# Reading the interface between a nanobody and a DUF4298 protein

The target was a DUF4298 domain-containing protein from Peptostreptococcus russellii: MKIRNEKYEEQLARVIHMEEICDRVIEALLSKEDVYKNLKILKSQIQELKAYYEGPDWLEDFDADRRELFPKDLKRGILAEDTLYNLLYDVDKVLRIKGK

The starting binder was a 120-residue nanobody: QVQLQESGGGLVQPGGSLRLSCAASGSDSIPKYTGWYRQDPGKGRELVALILKRGTTRYAGSVKGRFTISRDNAKNTVYLEMSSLKPEDTAVYYCNAEYQISPGVSEDFWGQGTQVTVSS

The two are predicted to dock like this:
Amino acid sequence: MKIRNEKYEEQLARVIHMEEICDRVIEALLSKEDVYKNLKILKSQIQELKAYYEGPDWLEDFDADRRELFPKDLKRGILAEDTLYNLLYDVDKVLRIKGK
Amino acid sequence: QVQLQESGGGLVQPGGSLRLSCAASGSDSIPKYTGWYRQDPGKGRELVALILKRGTTRYAGSVKGRFTISRDNAKNTVYLEMSSLKPEDTAVYYCNAEYQISPGVSEDFWGQGTQVTVSS
Repeated sequence: MKIRNEKYEEQLARVIHMEEICDRVIEALLSKEDVYKNLKILKSQIQELKAYYEGPDWLEDFDADRRELFPKDLKRGILAEDTLYNLLYDVDKVLRIKGK
Repeated sequence: QVQLQESGGGLVQPGGSLRLSCAASGSDSIPKYTGWYRQDPGKGRELVALILKRGTTRYAGSVKGRFTISRDNAKNTVYLEMSSLKPEDTAVYYCNAEYQISPGVSEDFWGQGTQVTVSS
């Protein structure tokens, strides 16, 4: 948590950004209004979150979190093993009802 | 008490293939995740592959497309299939798994490591 380099700053900024996207998707899934429409508004952000979770960046951040390199008070629930899996599964369930 | 035993390392030519095994004993449960780390003398340890309890797999960019992690629950064994091996893949490979040992309590376990050497 005390090494300040370009990689750390990139990882920290990325986690903050992805947590914000995650929060918006959760809010859409919990909305009382048209959940499908609210998720479609977030399409590009959902794609960004999928690319993150499915690519090497998530693994790098997961490893950094296990090594306790992030601040203790950082919101980083997306780095838990199943958080993004479950979120994206719920998103796909809503979106697939209309497509398949 | 969980014990992890790696096997399958060795000397191989560039472009070759190896399969590493990480056999778990001392628990009937599936760990929260199992990961393969590699350690090169003079450099830091690198997490190269991860398999989650649910079966989801993830890879470091340096090995994606060349390495495959998989699990055989009947044998309590996790595999790392390595292909298109390069000299840069030379390292001691360790498996690591995190098990929930009681409610709200998890513990990491490590194997002893297996050497992979890629050399012409």

The site was mostly helical. It offered a hydrophobic patch (Trp58, Leu59, Phe62), two tyrosines (Tyr53, Tyr85), acidic residues (Glu54, Asp63, and Glu81 and Asp82 in a loop) and two arginines (Arg66, Arg67).

All structures and binding outcomes here were computed, and none was measured. Numbering runs sequentially along each chain rather than by an antibody scheme. Mutations always refer to the binder, and each trial was compared with the working design, meaning the best so far.

## Trial 1

The predicted effect of Tyr33 to Asn, Leu50 to Val and Glu98 to Asp was a large reduction in binding. No reliable pose emerged. In CDR1, Tyr33 had packed against the target's Phe62 and Arg66, while Leu50 in CDR2 had covered the hydrophobic patch. Shrinking both may have removed too much packing. The binder's Glu98 had made no steady contact.

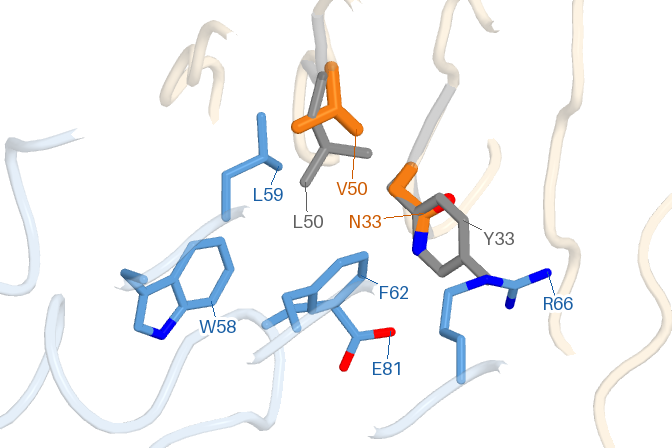
Tyr33 to Asn and Leu50 to Val, overlaid on the earlier pose near target Trp58, Phe62 and Arg66, with old side chains gray, new ones orange and target residues blue. Throughout, dashed lines are the polar contacts of just the one model drawn; only those that persist from model to model count as bonds in the text.

## Trial 2

For the variant with Leu52 to Val and Arg54 to Tyr, predicted binding strength held about level. Valine only grazed the target's Glu81. Tyrosine gave up arginine's salt bridge to target Asp82 but hydrogen-bonded to target Tyr53 and the Glu81 backbone, which perhaps compensated. The working design was kept.

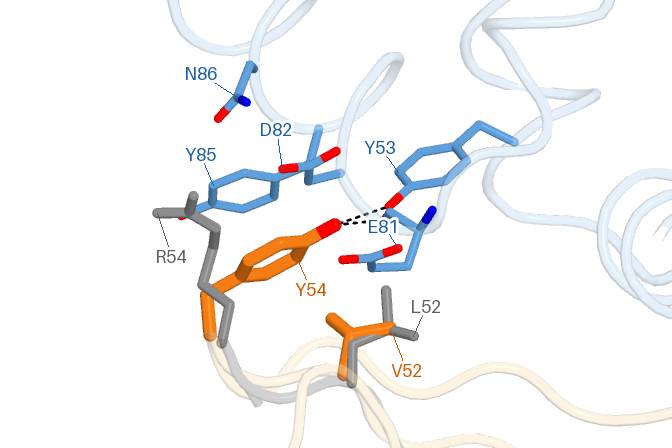
Arg54 to Tyr and Leu52 to Val beside target Tyr53, Glu81, Asp82 and Tyr85.

## Trial 3

Carrying Lys32 to Tyr and Leu50 to Phe, the binder was predicted to be severely impaired. It had no dependable pose. Tyrosine could not reproduce lysine's salt bridge to target Glu81, and a rigid ring at position 50 may have fitted the hydrophobic patch poorly.

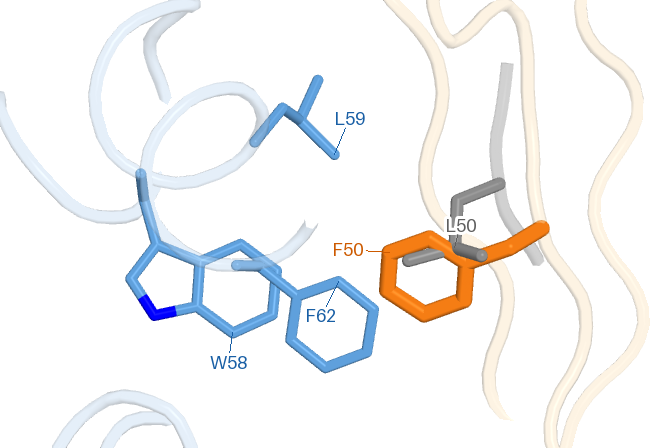
Leu50 to Phe beside target Trp58, Leu59 and Phe62.

## Trial 4

The computed effect of Tyr33 to Lys and Leu50 to Asp was a steep drop in binding. The placement became uncertain. Both mutations put charges where side chains had packed against target Phe62, and burying a charge without a partner is generally costly.

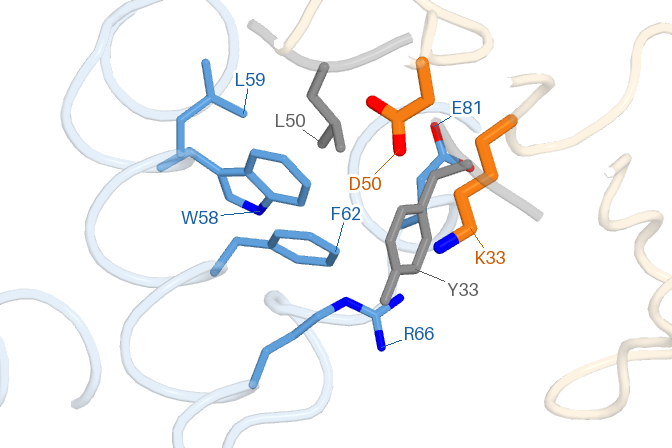
Tyr33 to Lys and Leu50 to Asp near target Trp58, Leu59, Phe62 and Arg66.

## Trial 5

With Arg54 to Val and Arg58 to Leu, modelled binding strength shrank greatly. No convincing complex formed. The binder's Arg54 had bonded to target Asp82 and Asn86, and its Arg58 to the backbone of target Tyr53. Hydrocarbon side chains could supply none of these polar links.

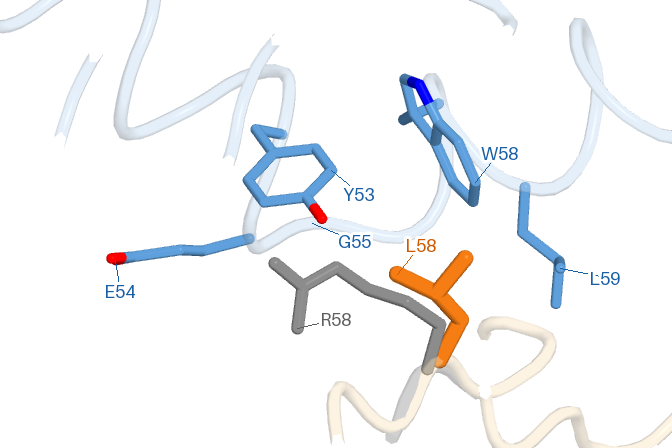
Arg58 to Leu, overlaid on the earlier pose near target Tyr53, Glu54 and Trp58.

## Trial 6

Carrying Lys32 to Thr, Tyr33 to Leu and Asp108 to Gly, the binder was expected to bind far more weakly. Leucine still packed against target Phe62 and Arg66, though without tyrosine's hydrogen bond. Two salt bridges vanished, from binder Lys32 to target Glu81 and from Asp108 in CDR3 to target Arg66. Their combined loss may have mattered.

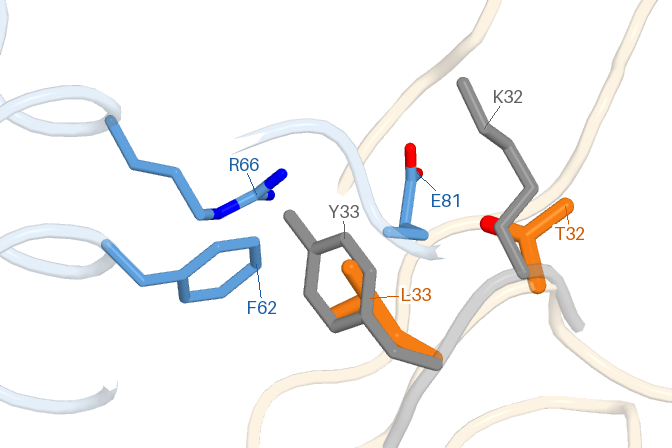
Tyr33 to Leu and Lys32 to Thr beside target Phe62, Arg66 and Glu81.

## Trial 7

The predicted effect of Arg58 to Thr, Asn96 to Gln and Asp108 to Tyr was a large loss of binding. Threonine packed only against target Leu59, abandoning arginine's contacts. Target Arg66 lost its salt bridge to Asp108, its packing with binder Tyr33 and its faint contact with Asn96, so the damage plausibly came from both areas.

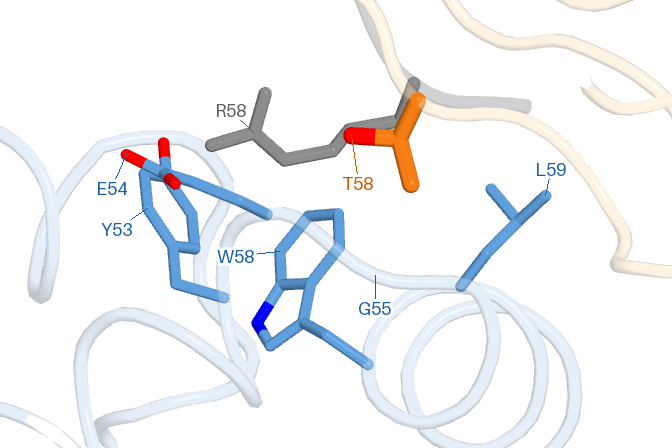
Arg58 to Thr near target Tyr53, Glu54, Trp58 and Leu59.

## Trial 8

For the variant with Leu50 to Ala, Leu52 to Ser and Asn96 to Val, computed binding strength shrank. Alanine scarcely reached the hydrophobic patch, and valine made no steady contact. Serine gained a hydrogen bond to target Asp82, apparently too little compensation. The pose survived, unlike with valine at position 50 in trial 1, so side-chain size there could not explain everything.

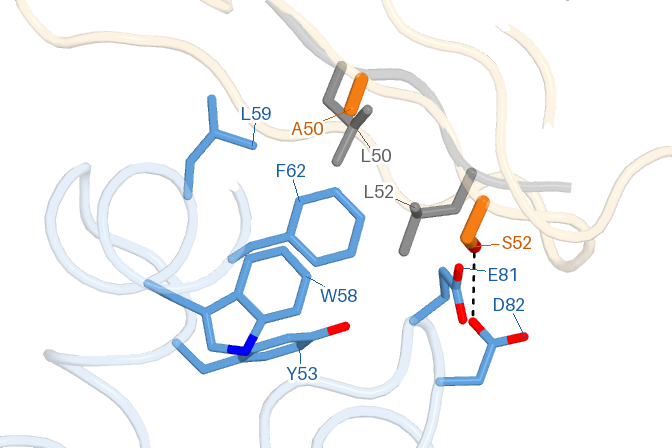
Leu50 to Ala and Leu52 to Ser near target Trp58, Leu59, Phe62 and Asp82.

## Trial 9

Carrying Arg58 to Val and Asp108 to Trp, the binder was greatly impaired in predicted binding. No trustworthy pose was found. As in trial 7, the mutations removed both a hydrogen bond to the target's Tyr53 backbone and an acidic partner for its Arg66, leaving the two possible causes entangled.

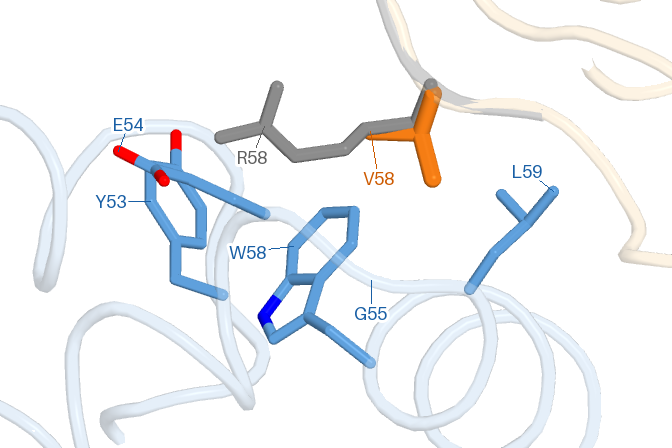
Arg58 to Val, overlaid on the earlier pose near target Tyr53, Glu54 and Trp58.

## Trial 10

The predicted effect of Tyr33 to Phe and Arg54 to Lys was an improvement in binding. Phenylalanine lost the hydrogen bond to target Arg66 but kept packing against it and Phe62, and also reached Glu81. Lysine retained the contacts with target Tyr85 and Asn86, and the binder's framework Leu47 gained packing on target Phe62.

Salt bridges to target Glu81 and Asp82 were lost, so better nonpolar packing may have outweighed them. Neither mutation could be credited alone, and both entered the working design.

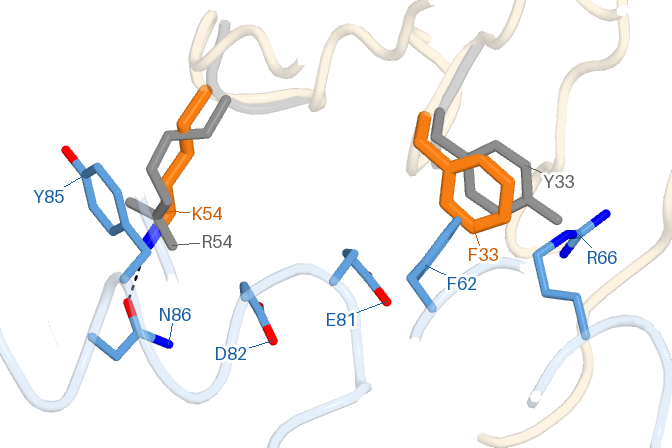
Tyr33 to Phe and Arg54 to Lys beside target Phe62, Arg66, Glu81 and Tyr85.

## Trial 11

With Leu50 to Phe and Thr56 to Asp, modelled binding strength fell sharply. The binder found no secure placement, as with the same phenylalanine in trial 3. Thr56 had only brushed target Tyr53 and Tyr85, and a charge beside those rings may have added to the difficulty.

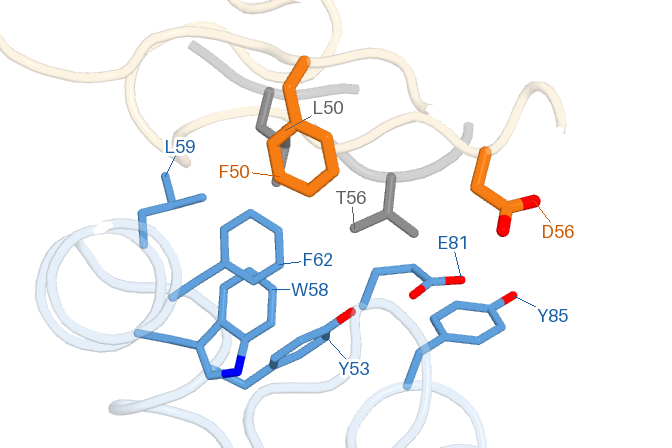
Leu50 to Phe and Thr56 to Asp near target Tyr53, Trp58, Phe62 and Tyr85.

## Trial 12

Carrying Thr56 to Pro and Ser102 to Ala, the binder was improved in predicted binding. Proline packed against target Tyr85, where threonine had made only glancing contact. Proline rings often sit well on aromatic faces and can stiffen a loop. Position 102 had no steady contact before or after, making proline the likelier, though unproven, contributor. Both mutations were carried forward.

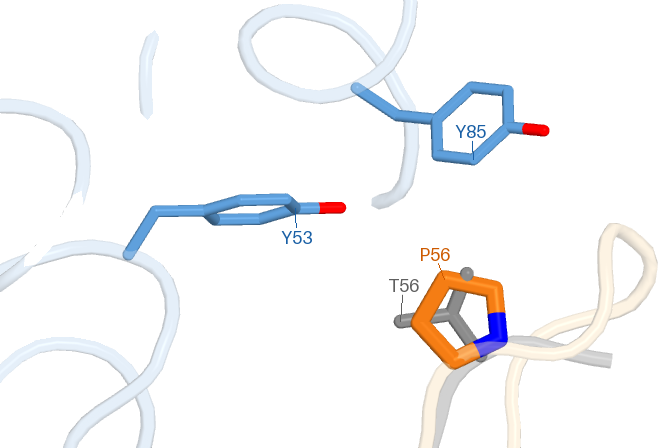
Thr56 to Pro beside target Tyr53 and Tyr85.

## Trial 13

The computed effect of Asp28 to Asn, Leu52 to Val and Arg58 to Ser was stronger binding. Position 28 made no steady contact, and valine packed on target Glu81 as leucine had. Serine gave up arginine's contacts with target Tyr53 and Glu54 but stayed against Trp58 and Leu59.

Elsewhere, binder Lys54 formed a salt bridge to target Asp82, binder Pro56 packed on target Tyr53, and binder Lys64 hydrogen-bonded to the target's Glu54 backbone. Smaller side chains may have let CDR2 settle closer, although threonine and valine at position 58 had not been part of any gain in the earlier background. All three mutations joined the working design.

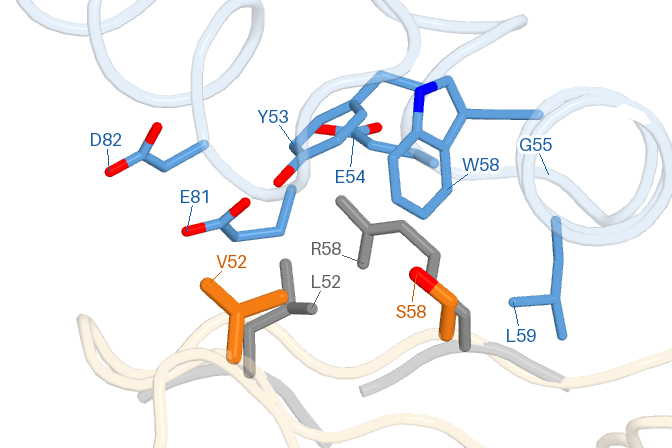
Arg58 to Ser and Leu52 to Val near target Tyr53, Trp58, Leu59 and Glu81.

## Trial 14

For the variant with Leu50 to Val, Lys54 to Tyr and Ser58 to Met, predicted binding strength dropped steeply. The pose was unresolved. Tyrosine at position 54 had been tolerated in trial 2, so suspicion fell more on positions 50 and 58, which had both packed against target Trp58 and Leu59.

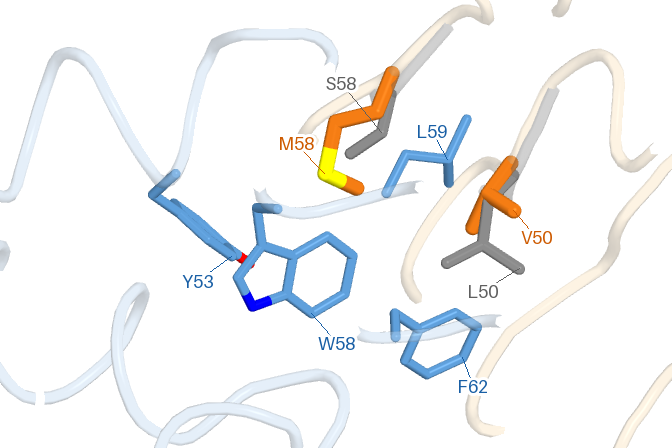
Ser58 to Met and Leu50 to Val near target Trp58, Leu59 and Phe62.

## Trial 15

Carrying Lys32 to His, Pro56 to Phe and Asn96 to Trp, the binder was impaired in modelled binding. Histidine added a hydrogen bond to target Glu81, while phenylalanine traded target Tyr85 for Trp58. Tryptophan replaced a hydrogen bond to target Arg66 with packing on Phe62 and Arg66. However, binder Phe33 lost its packing on target Arg66, and binder Val52 on target Glu81, suggesting that the bulkier rings displaced useful neighbours.

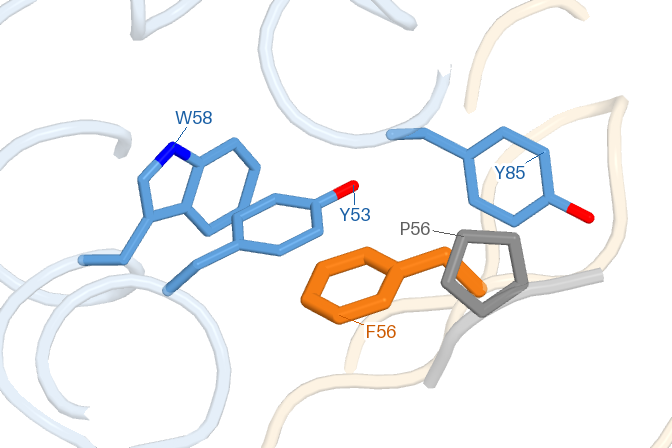
Pro56 to Phe beside target Tyr53, Trp58 and Tyr85.

## Trial 16

The predicted effect of Lys32 to Arg, Leu50 to Lys and Asn96 to Trp was a large reduction in binding. No credible pose remained. Arginine preserved the charge near target Glu81, and the tryptophan had allowed a pose in trial 15, so lysine's charge on the hydrophobic patch seemed the likeliest cause.

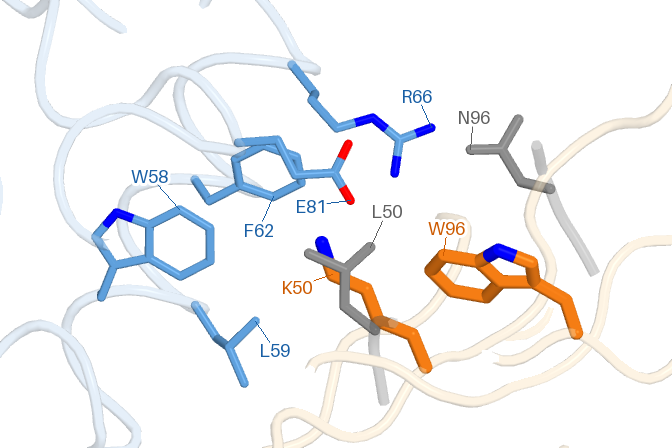
Leu50 to Lys and Asn96 to Trp near target Trp58, Leu59, Phe62 and Arg66.

## Trial 17

With Leu50 to Met and Val52 to Leu, computed binding strength shrank markedly. The complex could not be modelled reliably, and the old contacts did not explain why. Both changes were conservative, and leucine had occupied position 52 before. Perhaps the hydrophobic patch demanded leucine's particular shape at position 50.

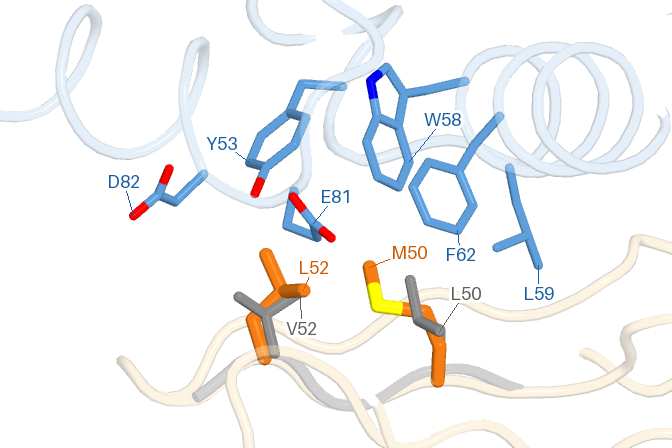
Leu50 to Met and Val52 to Leu near target Trp58, Leu59, Phe62 and Glu81.

## Trial 18

Carrying Ser58 to Tyr, Glu98 to Gln and Asp108 to Tyr, the binder was predicted to be heavily impaired. Its position on the target was uncertain. In the working design, both Glu98 and Asp108 formed salt bridges to target Arg66, and the mutations removed both charges. Tyrosine at position 58 may also have crowded target Trp58 and Leu59.

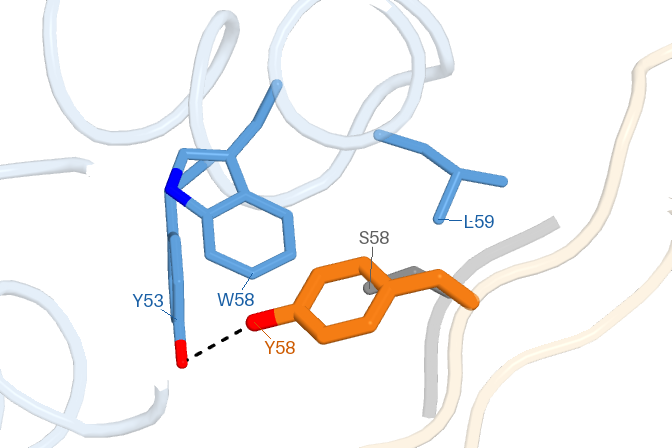
Ser58 to Tyr beside target Tyr53, Trp58 and Leu59.

## The final design

The best design overall came from trial 13: QVQLQESGGGLVQPGGSLRLSCAASGSNSIPKFTGWYRQDPGKGRELVALIVKKGPTSYAGSVKGRFTISRDNAKNTVYLEMSSLKPEDTAVYYCNAEYQIAPGVSEDFWGQGTQVTVSS

It carried Asp28 to Asn, Tyr33 to Phe, Leu52 to Val, Arg54 to Lys, Thr56 to Pro, Arg58 to Ser and Ser102 to Ala. It was predicted to bind far better than the starting nanobody, with a confidently modelled interface.

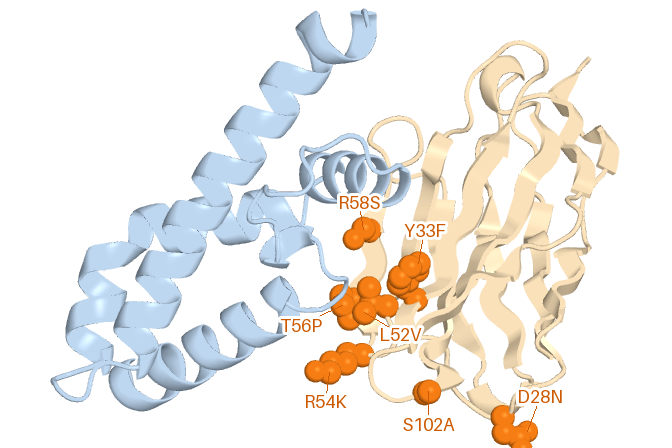
The final complex, with the target pale blue, the binder pale orange and side chains that differ from the start as orange spheres.

## What this target wants from a binder

Because mutations always came in groups, these preferences are inferences. The predictions favor covering the target's Trp58, Leu59 and Phe62 with the binder's Leu50, supported by Leu47 and an aromatic ring at position 33, preferably phenylalanine. Every variant that replaced Leu50 fared worse, whether the substitute was smaller, aromatic, flexible or charged.

They also favor acidic and polar partners for target Arg66, supplied by the binder's Asp108, Glu98 and Asn96. The framework contacts from binder Tyr37 to target Asp63 and from binder Arg45 to target Arg67 persisted but were never tested.

Along CDR2, the favored combination was compact Val52 against target Glu81, Lys54 reaching target Asp82 and Asn86, Pro56 against the target's two tyrosines, and a small serine at position 58. The predictions argue against burying charge on the hydrophobic patch, removing Asp108, or putting bulky hydrophobic side chains at binder positions 56, 58 and 96.